# Side-chain swaps in a minibinder against a four-helix bundle

The starting design is a 76-residue minibinder that lays its second and third helices against a four-helix bundle protein from Bacillaceae.

Target sequence: MQNKRLYLPDYHNLIVYQKAMDLVDLIKLLKVKLPSKEEQRLWKLVTSIPVRIAYGNSQFYENQKDYSLKMALNSARKVNELLLSISNERAIDQRIFQDLTGITIEICKILSRMINRETK

Starting design: EYEKLLEFIRELDELYEEVKAEIENGDVDMEEAVDEFMDILYEAARNISRESFGVIIYIFDRKMNELYDLLEERRR

Computed backbone of the complex, before any changes:
Amino acid sequence: MQNKRLYLPDYHNLIVYQKAMDLVDLIKLLKVKLPSKEEQRLWKLVTSIPVRIAYGNSQFYENQKDYSLKMALNSARKVNELLLSISNERAIDQRIFQDLTGITIEICKILSRMINRETK
Amino acid sequence: EYEKLLEFIRELDELYEEVKAEIENGDVDMEEAVDEFMDILYEAARNISRESFGVIIYIFDRKMNELYDLLEERRR
Repeated sequence: MQNKRLYLPDYHNLIVYQKAMDLVDLIKLLKVKLPSKEEQRLWKLVTSIPVRIAYGNSQFYENQKDYSLKMALNSARKVNELLLSISNERAIDQRIFQDLTGITIEICKILSRMINRETK
Repeated sequence: EYEKLLEFIRELDELYEEVKAEIENGDVDMEEAVDEFMDILYEAARNISRESFGVIIYIFDRKMNELYDLLEERRR
């Protein structure tokens, strides 16, 4: 260890947390006009993923940790569904769409492994 | 910007104090409190940088830990 860094939360090192933060950044690049309710739903779902991962990782009680991670997984699945719905109804930059759906699927896979607790 | 980050931190502090008072009075609904915190976090995610949003998430996490500790103390 060359240098002691500023304190970083335990979840900062989680690959899934970092990918969830990447997803938040990528959503800002989605330049599609959405109805106000649909846009709000998308942002709430996307935002909840990194928040639930961080909050779940810090829980003292195992059942609360499990619940938070399941909520994050559910949100990620719904983000994927919403992204597909948007792409069917509107013109979307295909590269941005592929990046969004790809990272969302990766998040789902990682969260599923964490929830199953098999050697993870 | 930095000013936006400080405003969101202030909003978190204000809600934290409201929830703390509810716990002390025995009138708290923690799921509802989390939903109210999430409203602040949603706005932050849209309006500040990734690094600043990470700070907001950290502050939220710390405040929730403090609130749950207080709730556990009250149950005793």

Binder helix 2 runs along target W43, K44, T47, S48 and V51. Helix 3 stretches from target D22 and D25, across M21 and V51, to Y55 and S58. All structures, gains, losses and ties described here are computed, not measured.

Each candidate makes one or more swaps in the incumbent, the best binder so far, and is compared with it.

## D61E

Does D61E strengthen binding to the target? No, predicted binding stays about the same.

Binder D61, on helix 3, hydrogen-bonds to target S58. The longer glutamate keeps that bond and rests against target Y11 and S58, while binder N65 gains a hydrogen bond to target Q59. The extra contacts bring no clear benefit, so the starting design remains the incumbent.

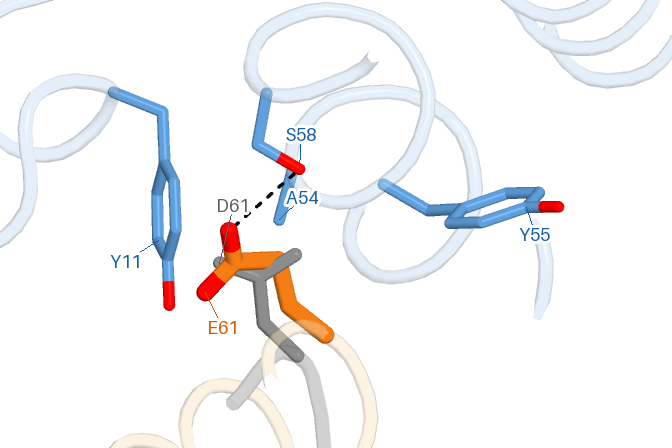
D61E with the old side chain in gray, the new one in orange, and target Y11, A54, Y55 and S58 in blue. Each close-up shows one of several predicted models, with close polar atoms joined by dashes; the text counts only contacts that most of the models share.

## I57L

Assume I57L is introduced. Is binding predicted to drop? Yes, it is.

Binder I57, on helix 3, nestles among target Y11, Y17, M21 and V51. Leucine keeps Y17 and V51 and reaches target A54, but gives up Y11 and M21. The backbone hydrogen bond from binder I48 to target K28 also disappears. Both side chains are hydrophobic and equal in size, so their branching probably matters. I57 stays.

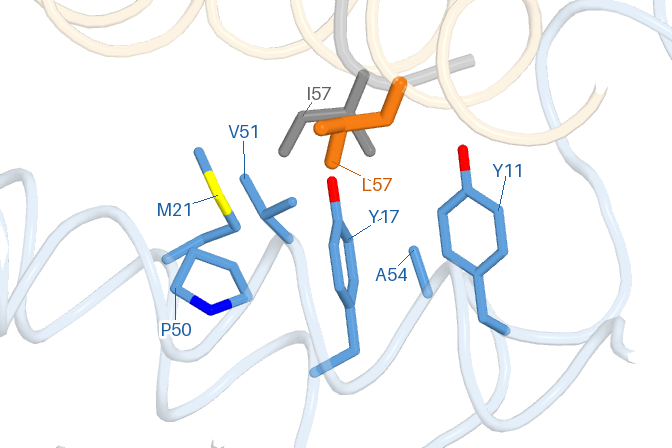
I57L among target Y11, Y17, M21, P50, V51 and A54.

## E31R and Y68K

What do you predict E31R and Y68K together do to target engagement? Stronger engagement is expected.

On helix 2, binder E31 only grazes target Y67, whereas arginine lies against it. On helix 3, binder Y68 packs against and hydrogen-bonds to target Y55; lysine instead bonds to target Q59 and Q64, whose amides suit a flexible hydrogen-bond donor. Binder N65 also gains bonds to target S58 and Q59. Neither swap can be credited alone, and both enter the incumbent.

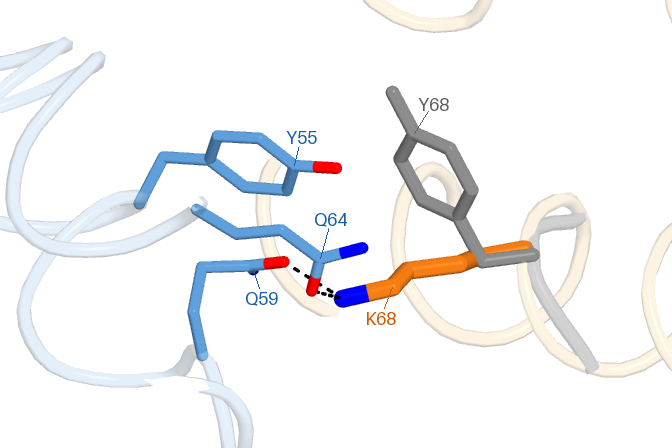
Y68K beside target Y55, Q59 and Q64.

## M30F and Y58M

In your opinion, do M30F and Y58M push affinity up or down? Down, according to the prediction.

Binder position 30, on helix 2, has no lasting target contact with either residue. On helix 3, methionine preserves the contact of Y58 with target P9 but loses the backbone hydrogen bond to target Y11. That loss is a plausible cause, although M30F might also disturb the binder's own packing. Neither is kept.

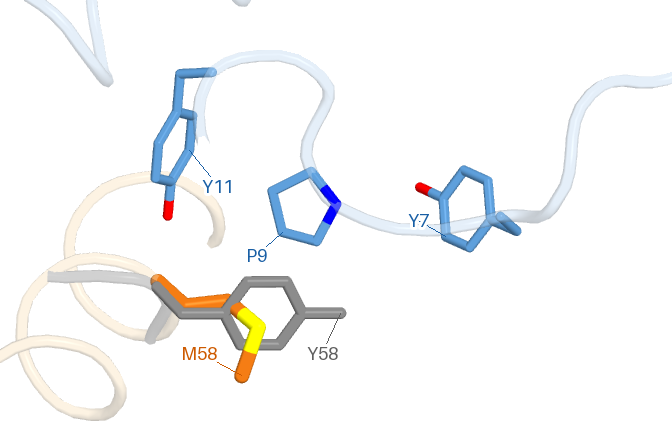
Y58M near target Y7, P9 and Y11.

## R46K

Would R46K be worth keeping for binding purposes? Not especially; modelled binding barely changes.

At this helix 2 position, arginine and lysine both lean on target W43, as long, positively charged side chains often do with aromatic rings. Binder A45 gains a backbone hydrogen bond to target K28 without evident advantage. The incumbent stands.

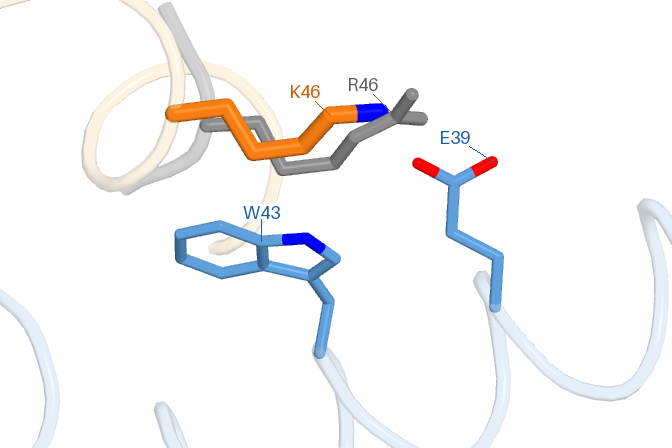
R46K beside target E39 and W43.

## F60D

Does the binder bind better with F60D? No, it is predicted to bind far worse.

Binder F60, on helix 3, covers target V51 and Y55. Aspartate hardly reaches V51, the binder shifts position, and binder A45 leaves target T47. Replacing a large ring with a short acid probably both removes hydrophobic packing and puts a charge where water cannot easily stabilize it. F60 stays.

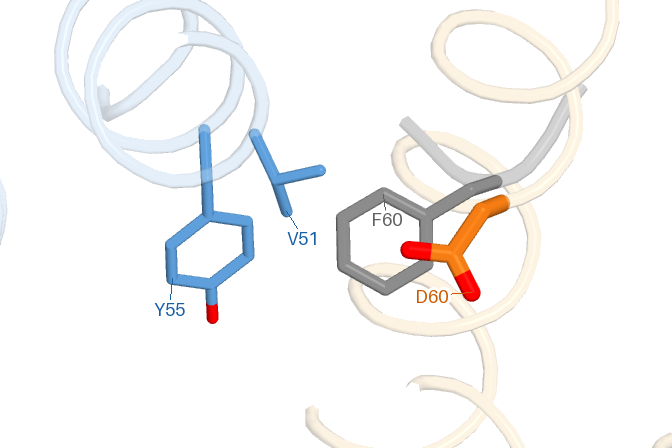
F60D facing target V51 and Y55.

## D35T

Does D35T strengthen binding? No, computed binding gets weaker.

Binder D35, on helix 2, forms a salt bridge with target R52. Neutral threonine cannot replace it and finds no stable partner. Binder A45 meanwhile gains a backbone hydrogen bond to target K28 and loses contact with target T47. The missing charge pair is the likeliest explanation, and D35 is retained.

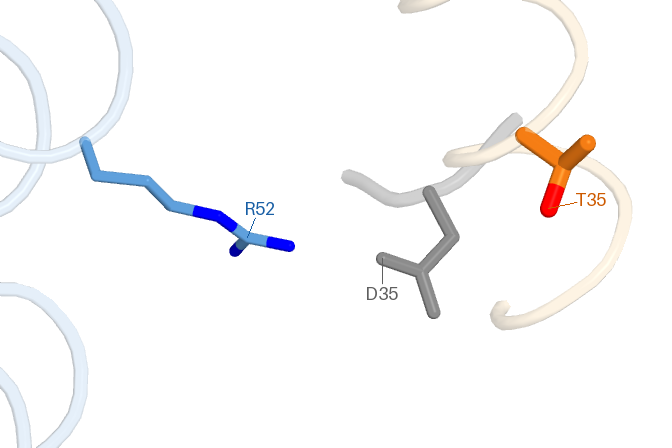
D35T opposite target R52.

## I57L with R31 and K68 present

Assume I57L is introduced into the current incumbent. Is binding predicted to drop? Yes, and sharply.

Here binder I57 touches target Y11, Y17, M21, P50 and V51, and leucine holds only Y17. The binder settles differently: its F53 moves from target T47 to V51, its A45 leaves target W43, and its R50 stops packing against target D25. A loss in both backgrounds suggests that this pocket prefers isoleucine's shape. I57 stays.

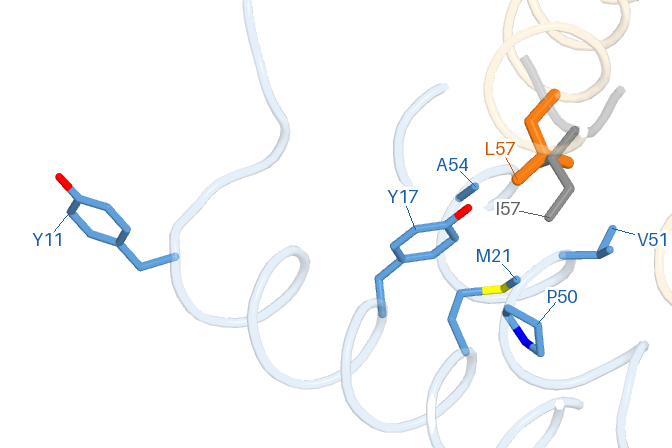
I57L surrounded by target Y11, Y17, M21, P50, V51 and A54.

## R50P

What consequence do you predict for target engagement with R50P? Far weaker engagement is expected.

Binder R50, early in helix 3, forms salt bridges with target D22 and D25, hydrogen-bonds to target Q18 and lies against target M21. With proline, the binder cannot be placed reliably, so its new contacts are unknown. Proline lacks arginine's charge and reach and also constrains the backbone, any of which could contribute. R50 stays.

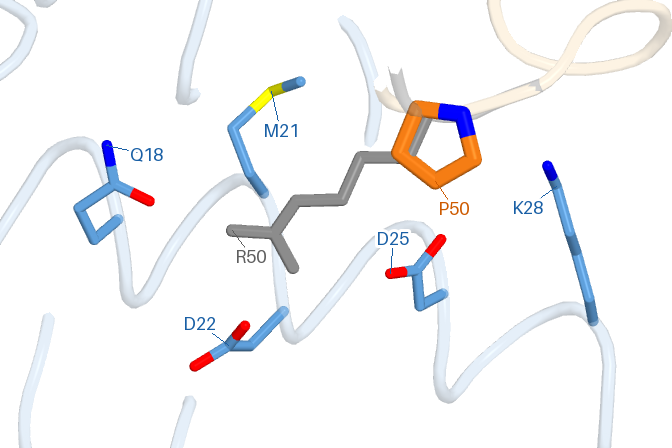
R50P laid onto the incumbent's pose, with target Q18, M21, D22, D25 and K28.

## V34F

Would you say V34F pushes affinity up or down? Predicted affinity goes up.

Binder V34, on helix 2, touches only target Y55. Phenylalanine extends to target V51 and R52 as well. Its broad ring probably covers surface that valine cannot reach, and aromatic faces pair well with arginine. Although binder A45 loses contact with target T47, this candidate becomes the incumbent.

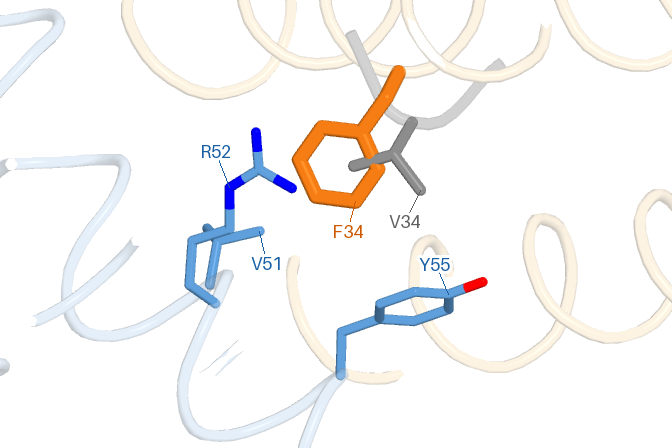
V34F against target V51, R52 and Y55.

## G54A

If G54A were adopted, would it earn its place? Not especially; predicted binding hardly moves.

Binder G54, on helix 3, skims target Y11, Y17 and M21, and alanine likewise only brushes Y17 and M21. There seems to be room for a methyl group but little for it to do. The incumbent keeps glycine.

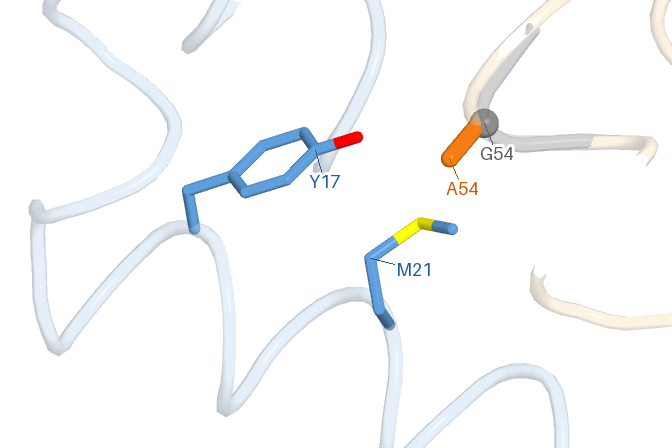
G54A near target Y17 and M21.

## M64L

Does the binder hold the target better with M64L? No, modelled binding is worse.

Both residues at this helix 3 position rest on target Y55, while binder Y42 loses contact with target T47. Flexible methionine may fit the ring better than branched leucine, but the contacts do not clearly explain the decline. M64 stays.

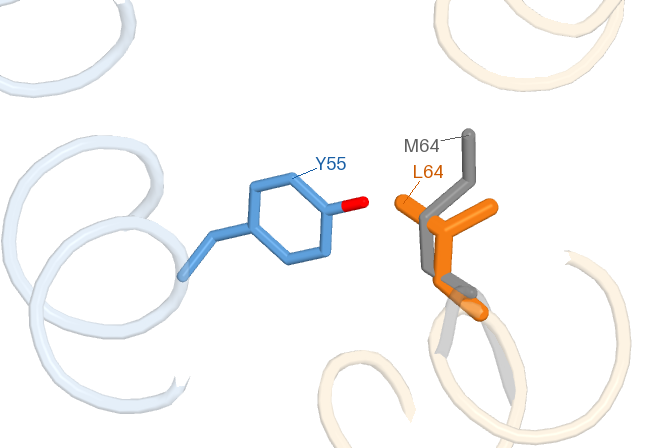
M64L beside target Y55.

## Y42T

Does Y42T strengthen binding? Yes, it is predicted to.

Binder Y42, on helix 2, spreads over target Q40, W43, K44 and T47. Threonine keeps only W43 and K44, yet binder D35 gains a salt bridge with target K44. Removing the bulky ring may free that lysine to meet the acid, so a smaller side chain can help through its neighbors. T42 joins the incumbent.

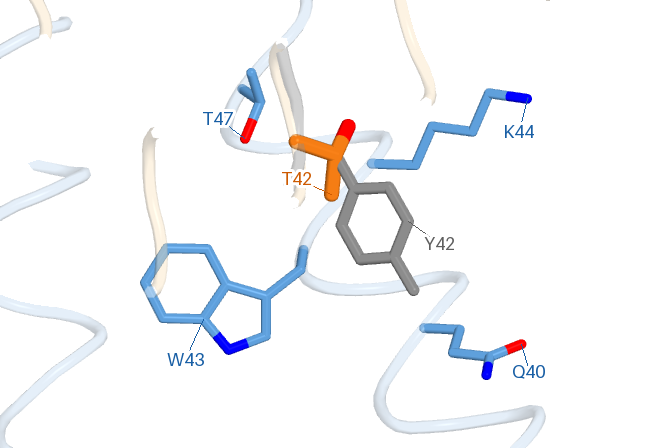
Y42T with target Q40, W43, K44 and T47.

## T42I and R46K

Assume T42I and R46K are introduced together. Is binding predicted to drop? No, it is predicted to stay level.

Isoleucine touches target K44 and T47 instead of W43 and K44. Lysine keeps target W43 but lacks the salt bridge that binder R46 now makes with target E39. Binder D35 and D39 also lose their bridges to target K44. Hydrophobic packing might compensate, but the contacts leave the tie unexplained. Neither swap is carried forward.

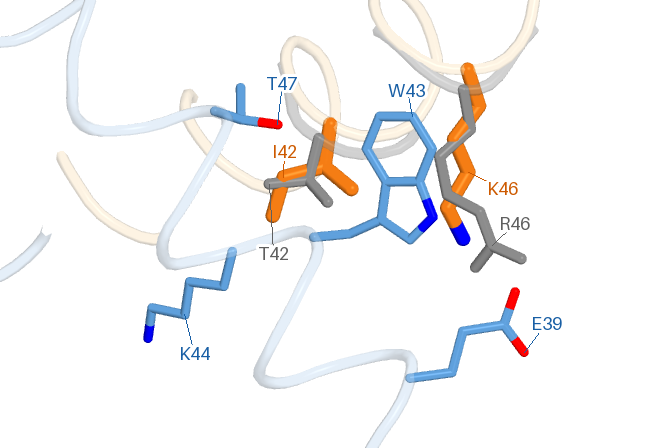
T42I and R46K along target E39, W43, K44 and T47.

## R50L and K68L

What do you predict for target engagement with R50L and K68L? Computed engagement is far weaker.

The leucines remove the groups that link binder R50 to target Q18, D22 and D25, and binder K68 to target Q59 and Q64. No trustworthy bound arrangement emerges. Losing polar anchors toward both ends of helix 3 is the likely cause, though the share of each swap is unknown. Both are discarded.

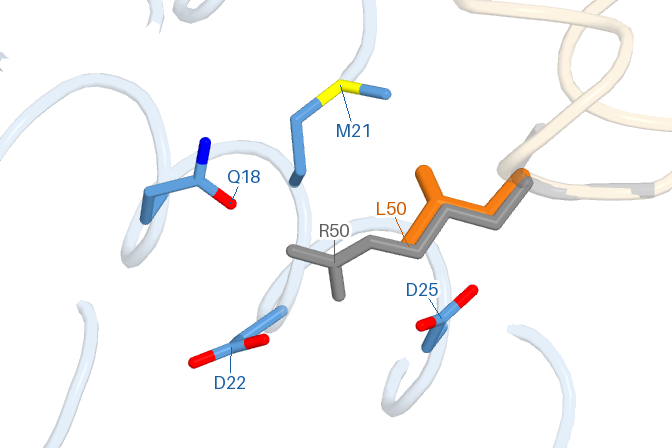
R50L laid onto the incumbent's pose, with target Q18, M21, D22 and D25.

## R46K with F34 and T42 present

Do you think R46K alone now pushes affinity up or down? Neither direction, the prediction suggests.

Lysine still lies against target W43 and trades arginine's salt bridge with target E39 for a hydrogen bond to target Q40. Since every candidate containing R46K ties, the shared tryptophan contact may matter more than the polar partner. The incumbent keeps R46.

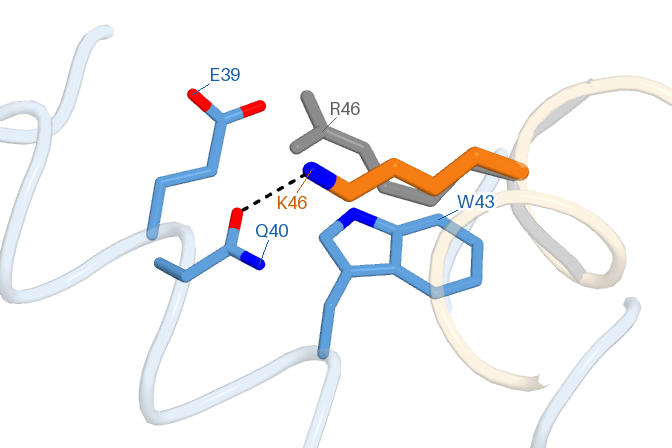
R46K near target E39, Q40 and W43.

## F34L

Would F34L be worth keeping for binding purposes? No, predicted binding declines with it.

In the incumbent, binder F34 sits against target R52 and Y55. Leucine loses Y55 and scarcely meets R52. With valine also faring worse than phenylalanine, hydrophobicity alone seems insufficient; the ring's reach or flat face probably matters. F34 stays.

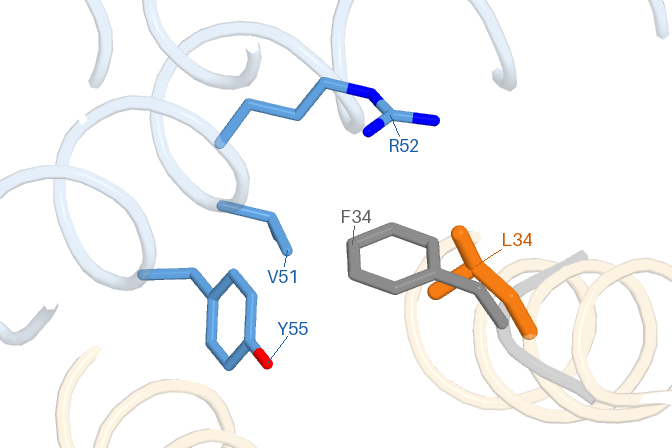
F34L facing target V51, R52 and Y55.

## The design with E31R, V34F, Y42T and Y68K

The best design overall carries these four swaps. Its interface is modelled with confidence, and its predicted binding is far better than that of the starting design.

Final design: EYEKLLEFIRELDELYEEVKAEIENGDVDMREAFDEFMDILTEAARNISRESFGVIIYIFDRKMNELKDLLEERRR

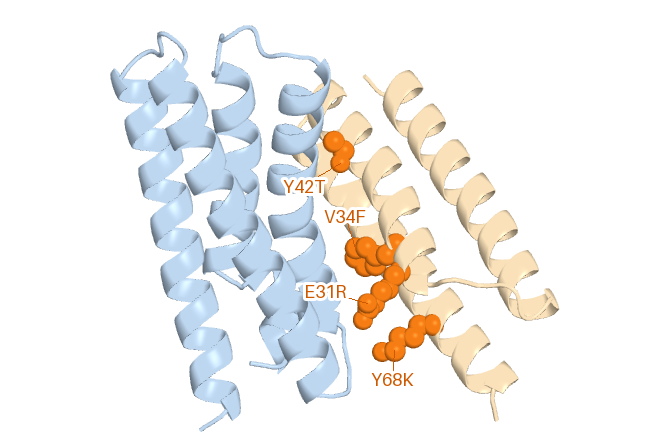
The final complex, with the target in pale blue, the binder in pale orange, and the side chains changed by E31R, V34F, Y42T and Y68K as orange spheres.

## What this target wants from a binder

The predictions favor a closely fitted hydrophobic center: binder isoleucine at 57 against target Y17, M21, P50 and V51, phenylalanine at 60 over target V51, phenylalanine at 34 against target R52 and Y55, and methionine at 64 on target Y55. Binder M38, L41 and F53 also line this surface, though no candidate tests them.

Around that center, they favor polar partners. Binder position 50 suits arginine, facing target D22 and D25, and position 35 suits an acid within reach of target K44 or R52. Binder R31 and K68 are favored as a pair. At binder position 42, compact threonine does better than tyrosine, while 46 accepts arginine or lysine, 54 glycine or alanine, and 61 either acid.

In the binder, the predictions argue against an acid at 60, proline at 50, threonine at 35, and paired leucines at 50 and 68. They also warn against treating hydrophobic residues as interchangeable, since leucine lowers predicted binding at 34, 57 and 64 alike.